# Designing a minibinder against a DUF3783 domain-containing protein from Bacillota

Target sequence: MNKVLIYLGTSNLKEKVIEDVFKQIGIEINYIDDDDLENTLEKLLELPRKEGEKGKREPFMFIDGDNVDEIKNLESILRDNNVKIERKAVKTKNNISWTLRALMDEVDEEFEYFQLRDHLYNLIMHPDKEKLKKDPDYLKLMSMAFSLLEDQNVGKDILEIAIKSIENFKN

Starting binder: MTPEEIQALPPQKRKAYLKGEELYAEAGEAAMAEVAEALRRWAKSPPHPNVIASYDDDGNPSYWYLARKKPR

This is the structural model for those sequences.
């Protein structure tokens, strides 16, 4: 049985909407808030359900589940019902012992990193064909940008430099 | 890749592979062929190990993070 922890944070999400969605799909939810930041995820999964409360951080979701297809299906249903929570994590044997604060901090970093990867992807998917033809430095830049995405360990700073180089190259 | 293999790709990688084929078909110029090959190579690469990706109808990704600790 899947279980989801929901941190409403700064969102305007309505508890009724969230609860109706999760009731229809048969997934148990518990709310977590700023009072829970120093508790481990393991502890939080065991606590009784409480009312949702706004907090100071971005909305966050944590799933106790291991079926990739079920997680993707949940995402699709949430999307169809306009429940948008971008910071989402899956339970692992390692992260279950982390505090909520530590997990949320790590997910914030991963979210920013993947935003940069997707930004670079979108830039290289729309190359300026005239610059490709005319400017060998633009060709080198675009080819290098691609090699960065192939590197699963490429650093955030390097991604930022590549993005700025492409965006400033327009002129 | 066969049509079946292309259709099985994650949406971002499928788009990249098809963009690469589009550019290659236009390749009267070496520059376009080079970018096309890079797109097709990336499309065949494995998914990122730190995420489970889900895609909307437009192919935009949304991620669930595994949030693994890295060794110090």

All structures and binding changes here are computed by a model that evaluates predicted interfaces, and none is measured.

## Y63→K/R68→Y

Problem: Binder Y63, in the second strand, packs against target F114 and D118 and hydrogen-bonds to D118 and, through its backbone, K88. Binder loop residue R68 grazes target W98. Say we introduce Y63→K/R68→Y. Is the prediction a gain, a loss or no real change in binding?

Solution: A large predicted loss. The mutant cannot be placed on the target with confidence, so its contacts are unknown. Removing the Y63 ring is a plausible cause, though neither substitution is isolated.

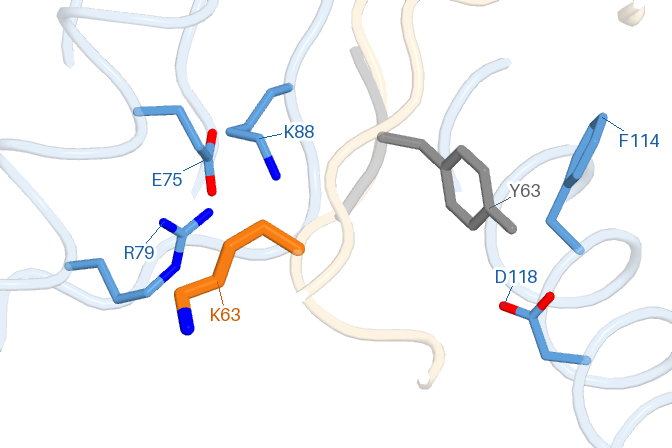
Y63→K, with the mutant laid onto the earlier pose near target K88, F114 and D118; old side chains are gray, new ones orange and target residues blue. Dashes in these pictures mark polar contacts in a single prediction; the discussion ignores those that don't recur across predictions.

## H48→F

Problem: Binder loop residue H48 lies against target F114 and Q152 and hydrogen-bonds to the Q152 backbone. Is H48→F likely to make the binder stickier?

Solution: No, predicted binding is about unchanged. Phenylalanine keeps both packing partners and adds target R117, perhaps offsetting the hydrogen bond it cannot make.

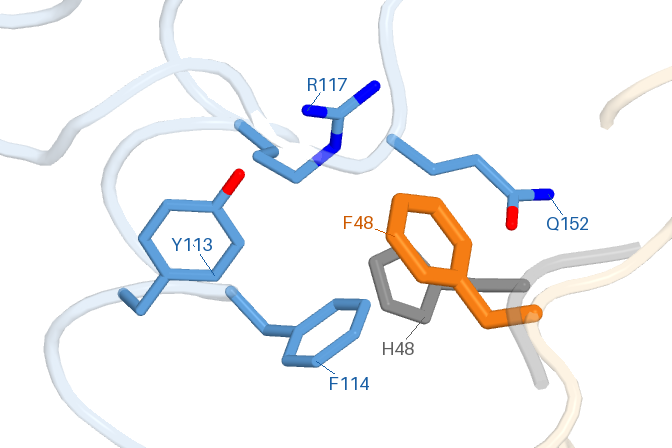
H48→F beside target F114, R117 and Q152.

## R68→W

Problem: Binder R68 makes only glancing contact with target W98. Gain, loss or no change from R68→W?

Solution: No real change is predicted. Tryptophan rests on target T92 and its backbone hydrogen-bonds to N94, but a big ring apparently earns little against this polar patch.

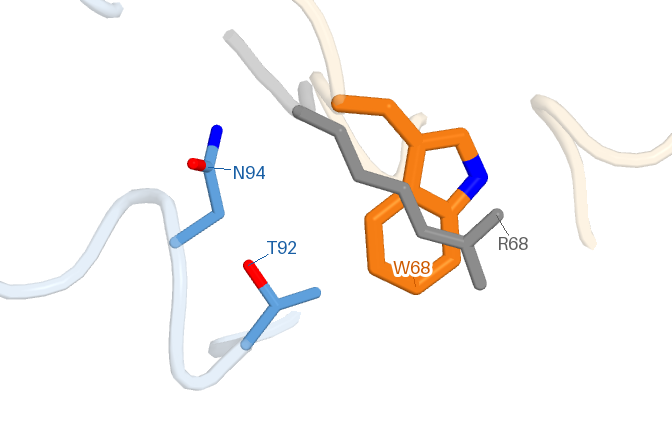
R68→W beside target T92 and N94.

## L39→Y

Problem: Binder L39, in the third helix, contacts target F146. Categorise L39→Y: is it expected to enhance affinity, reduce it or be neutral?

Solution: Affinity-enhancing in the model, and this mutant becomes the best design so far. Tyrosine keeps F146, reaches target I124 and M125, and hydrogen-bonds to the I124 backbone. Its ring probably covers more hydrophobic surface while its hydroxyl finds a polar partner.

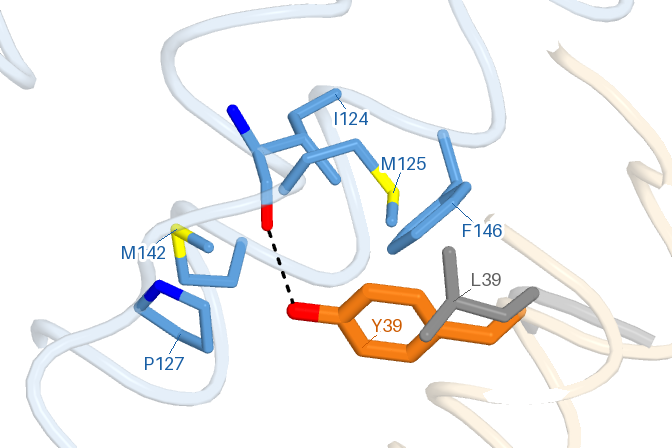
L39→Y among target I124, M125 and F146.

## E29→A/P46→L

Problem: Binder E29, in the third helix, now only brushes target K133, as binder loop residue P46 does target Q152. Should E29→A/P46→L be considered a downgrade from the best design so far?

Solution: Yes, a predicted downgrade. A29 has no lasting contact, and L46 still just skims Q152. These small differences do not explain the loss.

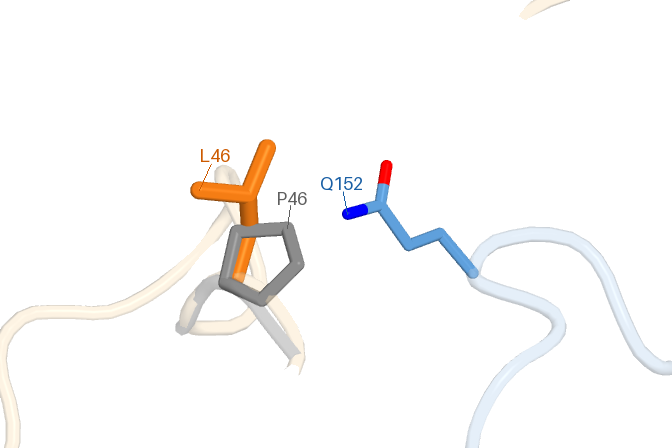
P46→L near target Q152.

## Y39→T/W42→R/H48→L

Problem: Binder Y39 engages target I124, M125 and F146, and its helix neighbour W42 covers target Y121, F146, L149 and E150. Binder H48 meets target F114 and Q152. Say we introduce Y39→T/W42→R/H48→L. Gain, loss or no real change?

Solution: A large predicted loss. R42 keeps the same partners and L48 packs much as F48 does, but T39 hardly reaches F146 and loses I124 and M125. The short threonine is the likeliest culprit, though it is not tested alone.

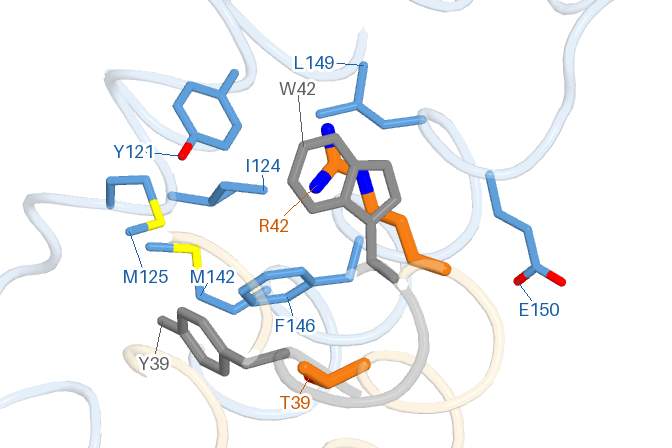
W42→R and Y39→T facing target Y121, I124, M125, F146, L149 and E150.

## L66→K

Problem: Binder loop residue L66 lies on target V90 and T92, and its backbone hydrogen-bonds to N95. Is L66→K likely to make the binder stickier?

Solution: No, it is predicted to bind about as before. Lysine gives up V90 but keeps T92 and the backbone bond. Its long carbon chain may stand in for leucine.

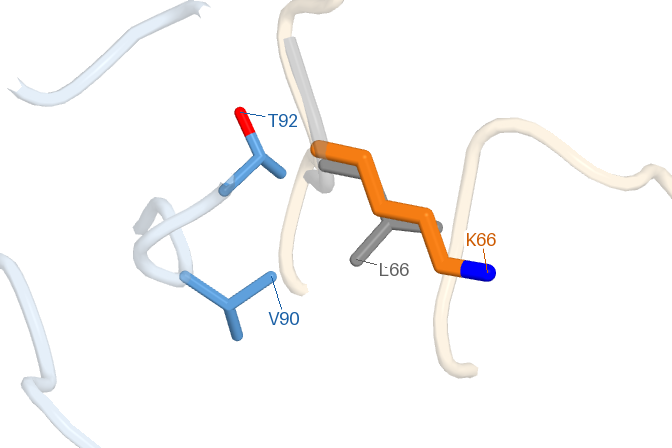
L66→K beside target V90 and T92.

## K70→P

Problem: Binder K70, in the C-terminal tail, has no persistent contact with the target. Gain, loss or no change from K70→P?

Solution: Essentially no predicted change. Proline only grazes target W98, so this position probably contributes little.

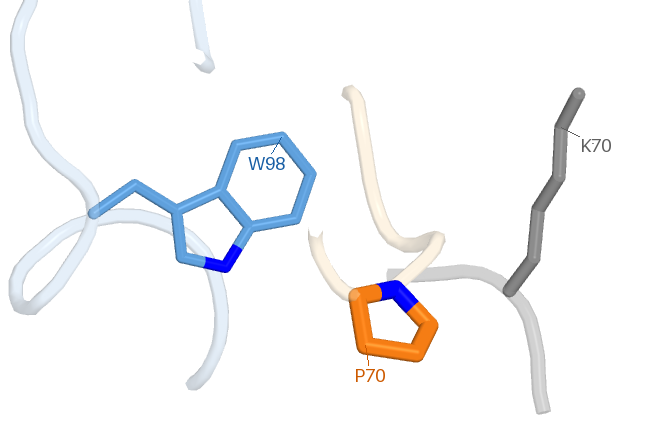
K70→P near target W98, with the old binder laid onto the new pose.

## L23→M/W42→Y

Problem: Binder L23, in the second helix, contacts target K129, while binder W42 covers target Y121, F146, L149 and E150. Categorise L23→M/W42→Y: affinity-enhancing, affinity-reducing or affinity-neutral?

Solution: Affinity-neutral, by prediction. M23 only brushes target L132, and binder Q12 loses its hydrogen bond to target D118. Y42 keeps all of tryptophan's partners, suggesting that either aromatic suits this site.

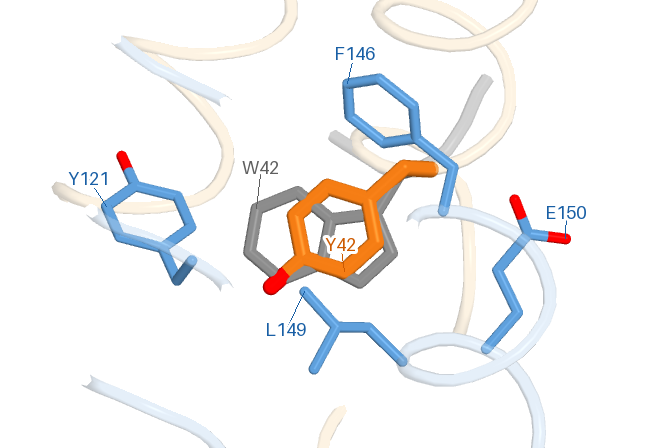
W42→Y against target Y121, F146, L149 and E150.

## Y39→W/D56→L

Problem: Binder Y39 packs against target I124, M125 and F146 and bonds to the I124 backbone. Binder D56, in the first strand, rests on target R79. Is Y39→W/D56→L a downgrade from the best design so far?

Solution: Yes, a predicted downgrade. W39 adds target Y121 but loses the hydrogen bond, and L56 meets R79 without a complementary charge. Either could outweigh the extra packing.

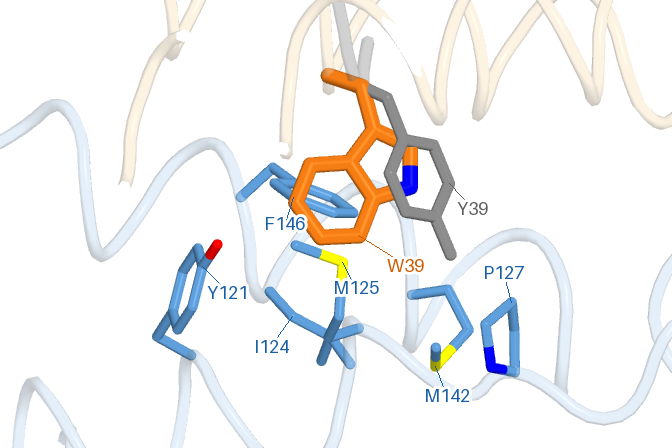
Y39→W among target Y121, I124, M125 and F146.

## L23→S/A38→S/L66→G

Problem: Binder L23 contacts target K129, binder A38 in the third helix touches target F146, and binder L66 meets target V90, T92 and N95. Say we introduce L23→S/A38→S/L66→G. Gain, loss or no real change?

Solution: A large predicted loss. S38 stays on F146, but S23 and G66 make only faint contacts, and binder Q12 lets go of target D118 and Y121. Since methionine at 23 and lysine at 66 are tolerated, side-chain length may matter more than leucine itself.

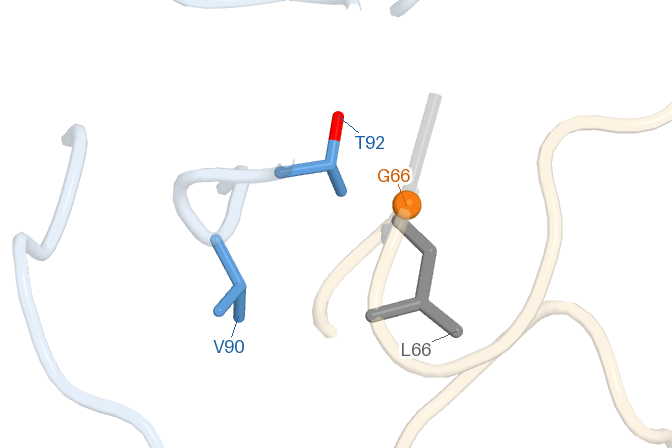
L66→G beside target V90 and T92.

## Q12→L/Y39→F/S62→T

Problem: Binder Q12, in the second helix, hydrogen-bonds to target D118 and Y121. Binder Y39 bonds to the target's I124 backbone, and binder S62, in the second strand, to target E75 and K88. Is Q12→L/Y39→F/S62→T likely to make the binder stickier?

Solution: No, it is predicted to be less sticky. L12 loses the bond to D118 and T62 the bond to E75. F39 packs as tyrosine does but has no hydroxyl for I124. These polar losses may add up.

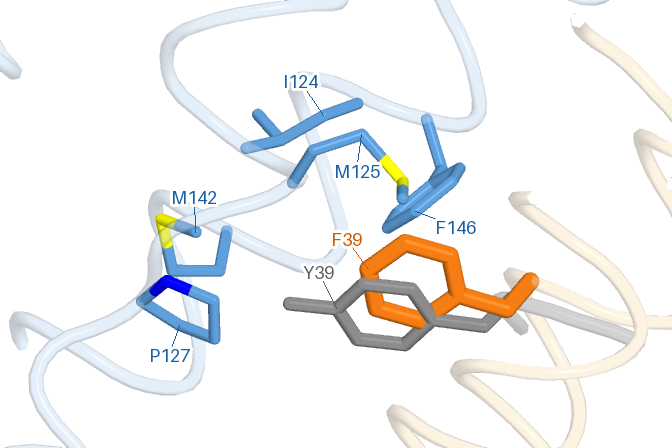
Y39→F among target I124, M125 and F146.

## A27→L/A67→E

Problem: Binder A27, in the second helix, makes no lasting target contact, and binder loop residue A67 touches target W98. Gain, loss or no change from A27→L/A67→E?

Solution: A predicted gain, and both substitutions join the best design so far. L27 reaches target K133. E67 keeps W98 and hydrogen-bonds to target T92 and N94, whose polar groups suit a carboxylate. Binder L66 loses its hold on target T92 and N95, and either substitution could supply the net benefit.

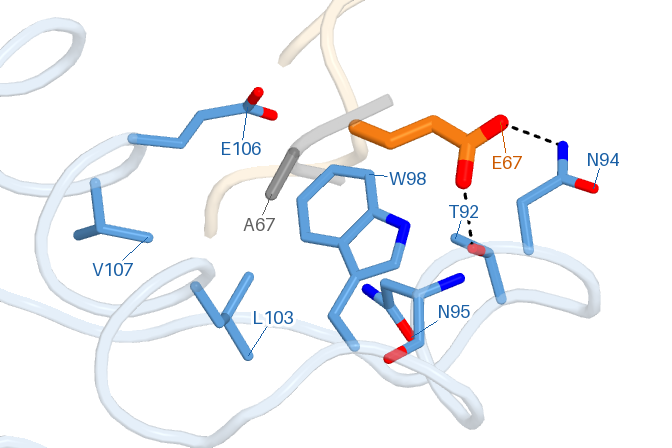
A67→E beside target T92, N94 and W98.

## E22→P/A53→R/E67→R

Problem: Binder E22, in the second helix, forms a salt bridge with target K129. Binder A53, in the first strand, skims target K72, and binder E67 bonds to target T92 and N94. Categorise E22→P/A53→R/E67→R: affinity-enhancing, affinity-reducing or affinity-neutral?

Solution: Strongly affinity-reducing in the model, which finds no reliable binding arrangement. Proline may distort the helix, R53 may repel K72, and R67 may fail to replace glutamate's hydrogen bonds.

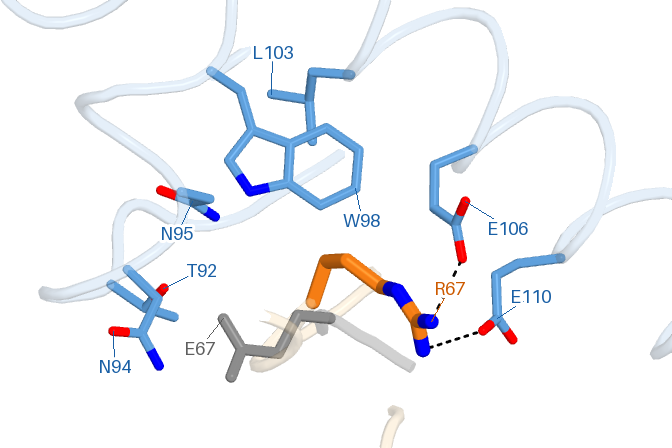
E67→R near target T92, N94 and W98.

## Q12→R/W64→I

Problem: Binder Q12 engages target D118 and Y121. Binder W64, in the second strand, nestles among target M61, I63, I71, L74, K88 and V90 and hydrogen-bonds to E75. Is Q12→R/W64→I a downgrade from the best design so far?

Solution: Yes, a predicted downgrade. R12 forms a salt bridge with D118, but I64 contacts only I71, E75 and K88 and loses the hydrogen bond. Isoleucine probably leaves this hydrophobic pocket underfilled.

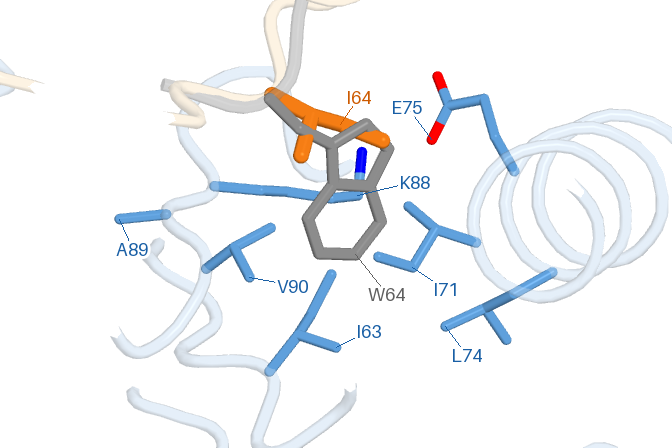
W64→I among target I63, I71, L74, E75, K88 and V90.

## P46→E/S54→D/Y63→M

Problem: Binder P46 brushes target Q152, and binder S54, in the first strand, touches target E75. Binder Y63 engages target K88, F114 and D118. Say we introduce P46→E/S54→D/Y63→M. Gain, loss or no real change?

Solution: A large predicted loss. E46 remains peripheral, D54 has no stable contact, and M63 keeps K88 and F114 but loses D118. Both mutants lacking Y63 fare badly, suggesting that its ring and hydroxyl matter, though each carries other substitutions.

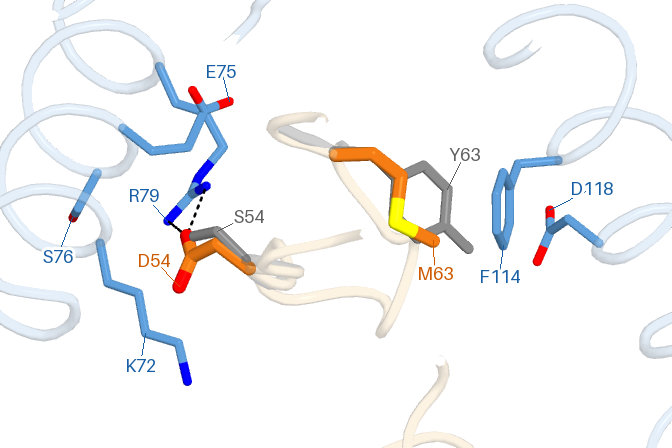
Y63→M and S54→D near target K72, E75, F114 and D118.

## E26→K/P49→L

Problem: Binder E26, in the second helix, forms a salt bridge with target K129, and binder loop residue P49 rests on target Q152. Is E26→K/P49→L likely to make the binder stickier?

Solution: No, it is predicted to be far less sticky, and the binder shifts position. K26 loses contact, L49 moves onto target E110 and F114, and binder Q12 leaves target D118 and Y121. Repulsion from K129 or a loop reshaped without proline could be responsible.

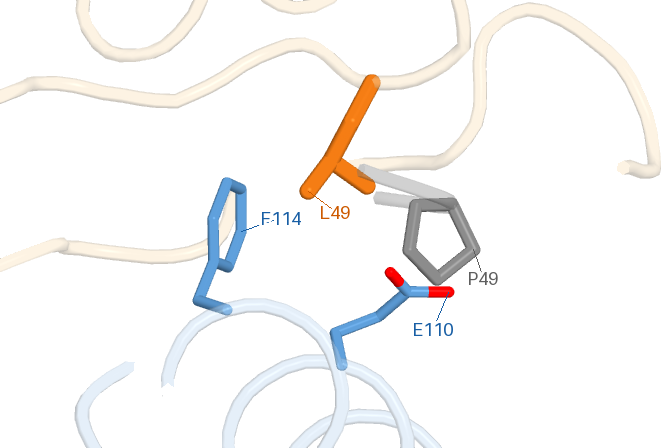
P49→L near target E110 and F114, with the old binder laid onto the new pose.

## A16→L/G20→W/S54→E

Problem: In the binder's second helix, A16 grazes target Y121 and M125, and G20 makes no lasting contact. Binder S54 touches target E75. Gain, loss or no change from A16→L/G20→W/S54→E?

Solution: A predicted gain, and all three substitutions are kept. L16 packs against target Y121, I124, M125 and F146. W20 covers target P127, L132, M142 and F146 and hydrogen-bonds to the I124 backbone. E54 reaches target K72 as well as E75, while binder E22 loses its salt bridge to target K129. Filling the hydrophobic patch probably helps, though no substitution is isolated.

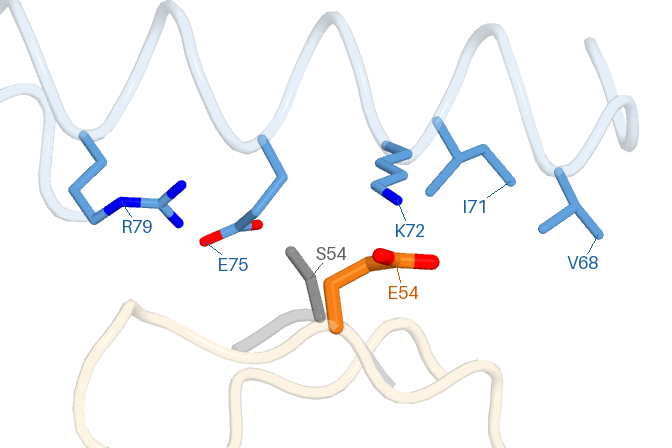
S54→E beside target K72 and E75.

## The final design

The best design overall carries A16→L/G20→W/A27→L/L39→Y/S54→E/A67→E. It is predicted to bind far better than the starting design, with a confidently modelled interface.

Final sequence: MTPEEIQALPPQKRKLYLKWEELYAELGEAAMAEVAEAYRRWAKSPPHPNVIAEYDDDGNPSYWYLERKKPR

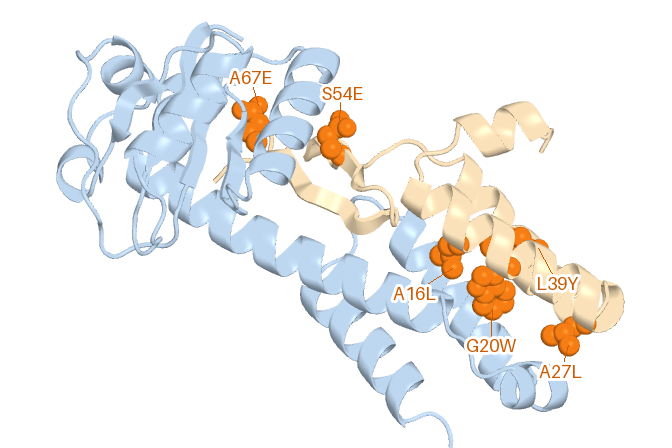
The final complex, with the target pale blue, the binder pale orange and side chains that differ from the start as orange spheres.

## What this target wants from a binder

The predictions favor large hydrophobic side chains over target Y121, I124, M125, L132, M142 and F146, supplied by binder L16, W20, Y39 and an aromatic at 42. A hydrogen-bond donor for the target's I124 backbone also appears useful: Y39 first provides it, and W20 takes over in the final design.

Along the binder's second strand, the predictions favor keeping Y63 against target F114 and D118, and W64 in the pocket around target I63, I71, L74 and V90. Binder Y65, never varied, pairs its backbone with target K88 and V90 and packs against V107, F111 and F114. At the edges, the favored design has binder E26 by target K129, L27 on K133, R41 by E150, and E67 bonded to T92 and N94.

Binder positions 48, 68 and 70 tolerate the single substitutions tried, as does 66 with lysine. The predictions disfavor mutants that shrink 39 or 64, cut 23 and 66 down to tiny residues, replace Y63, reverse the charge at 26 or 67, or put proline in the second helix. These warnings come from combined substitutions, so each is an inference.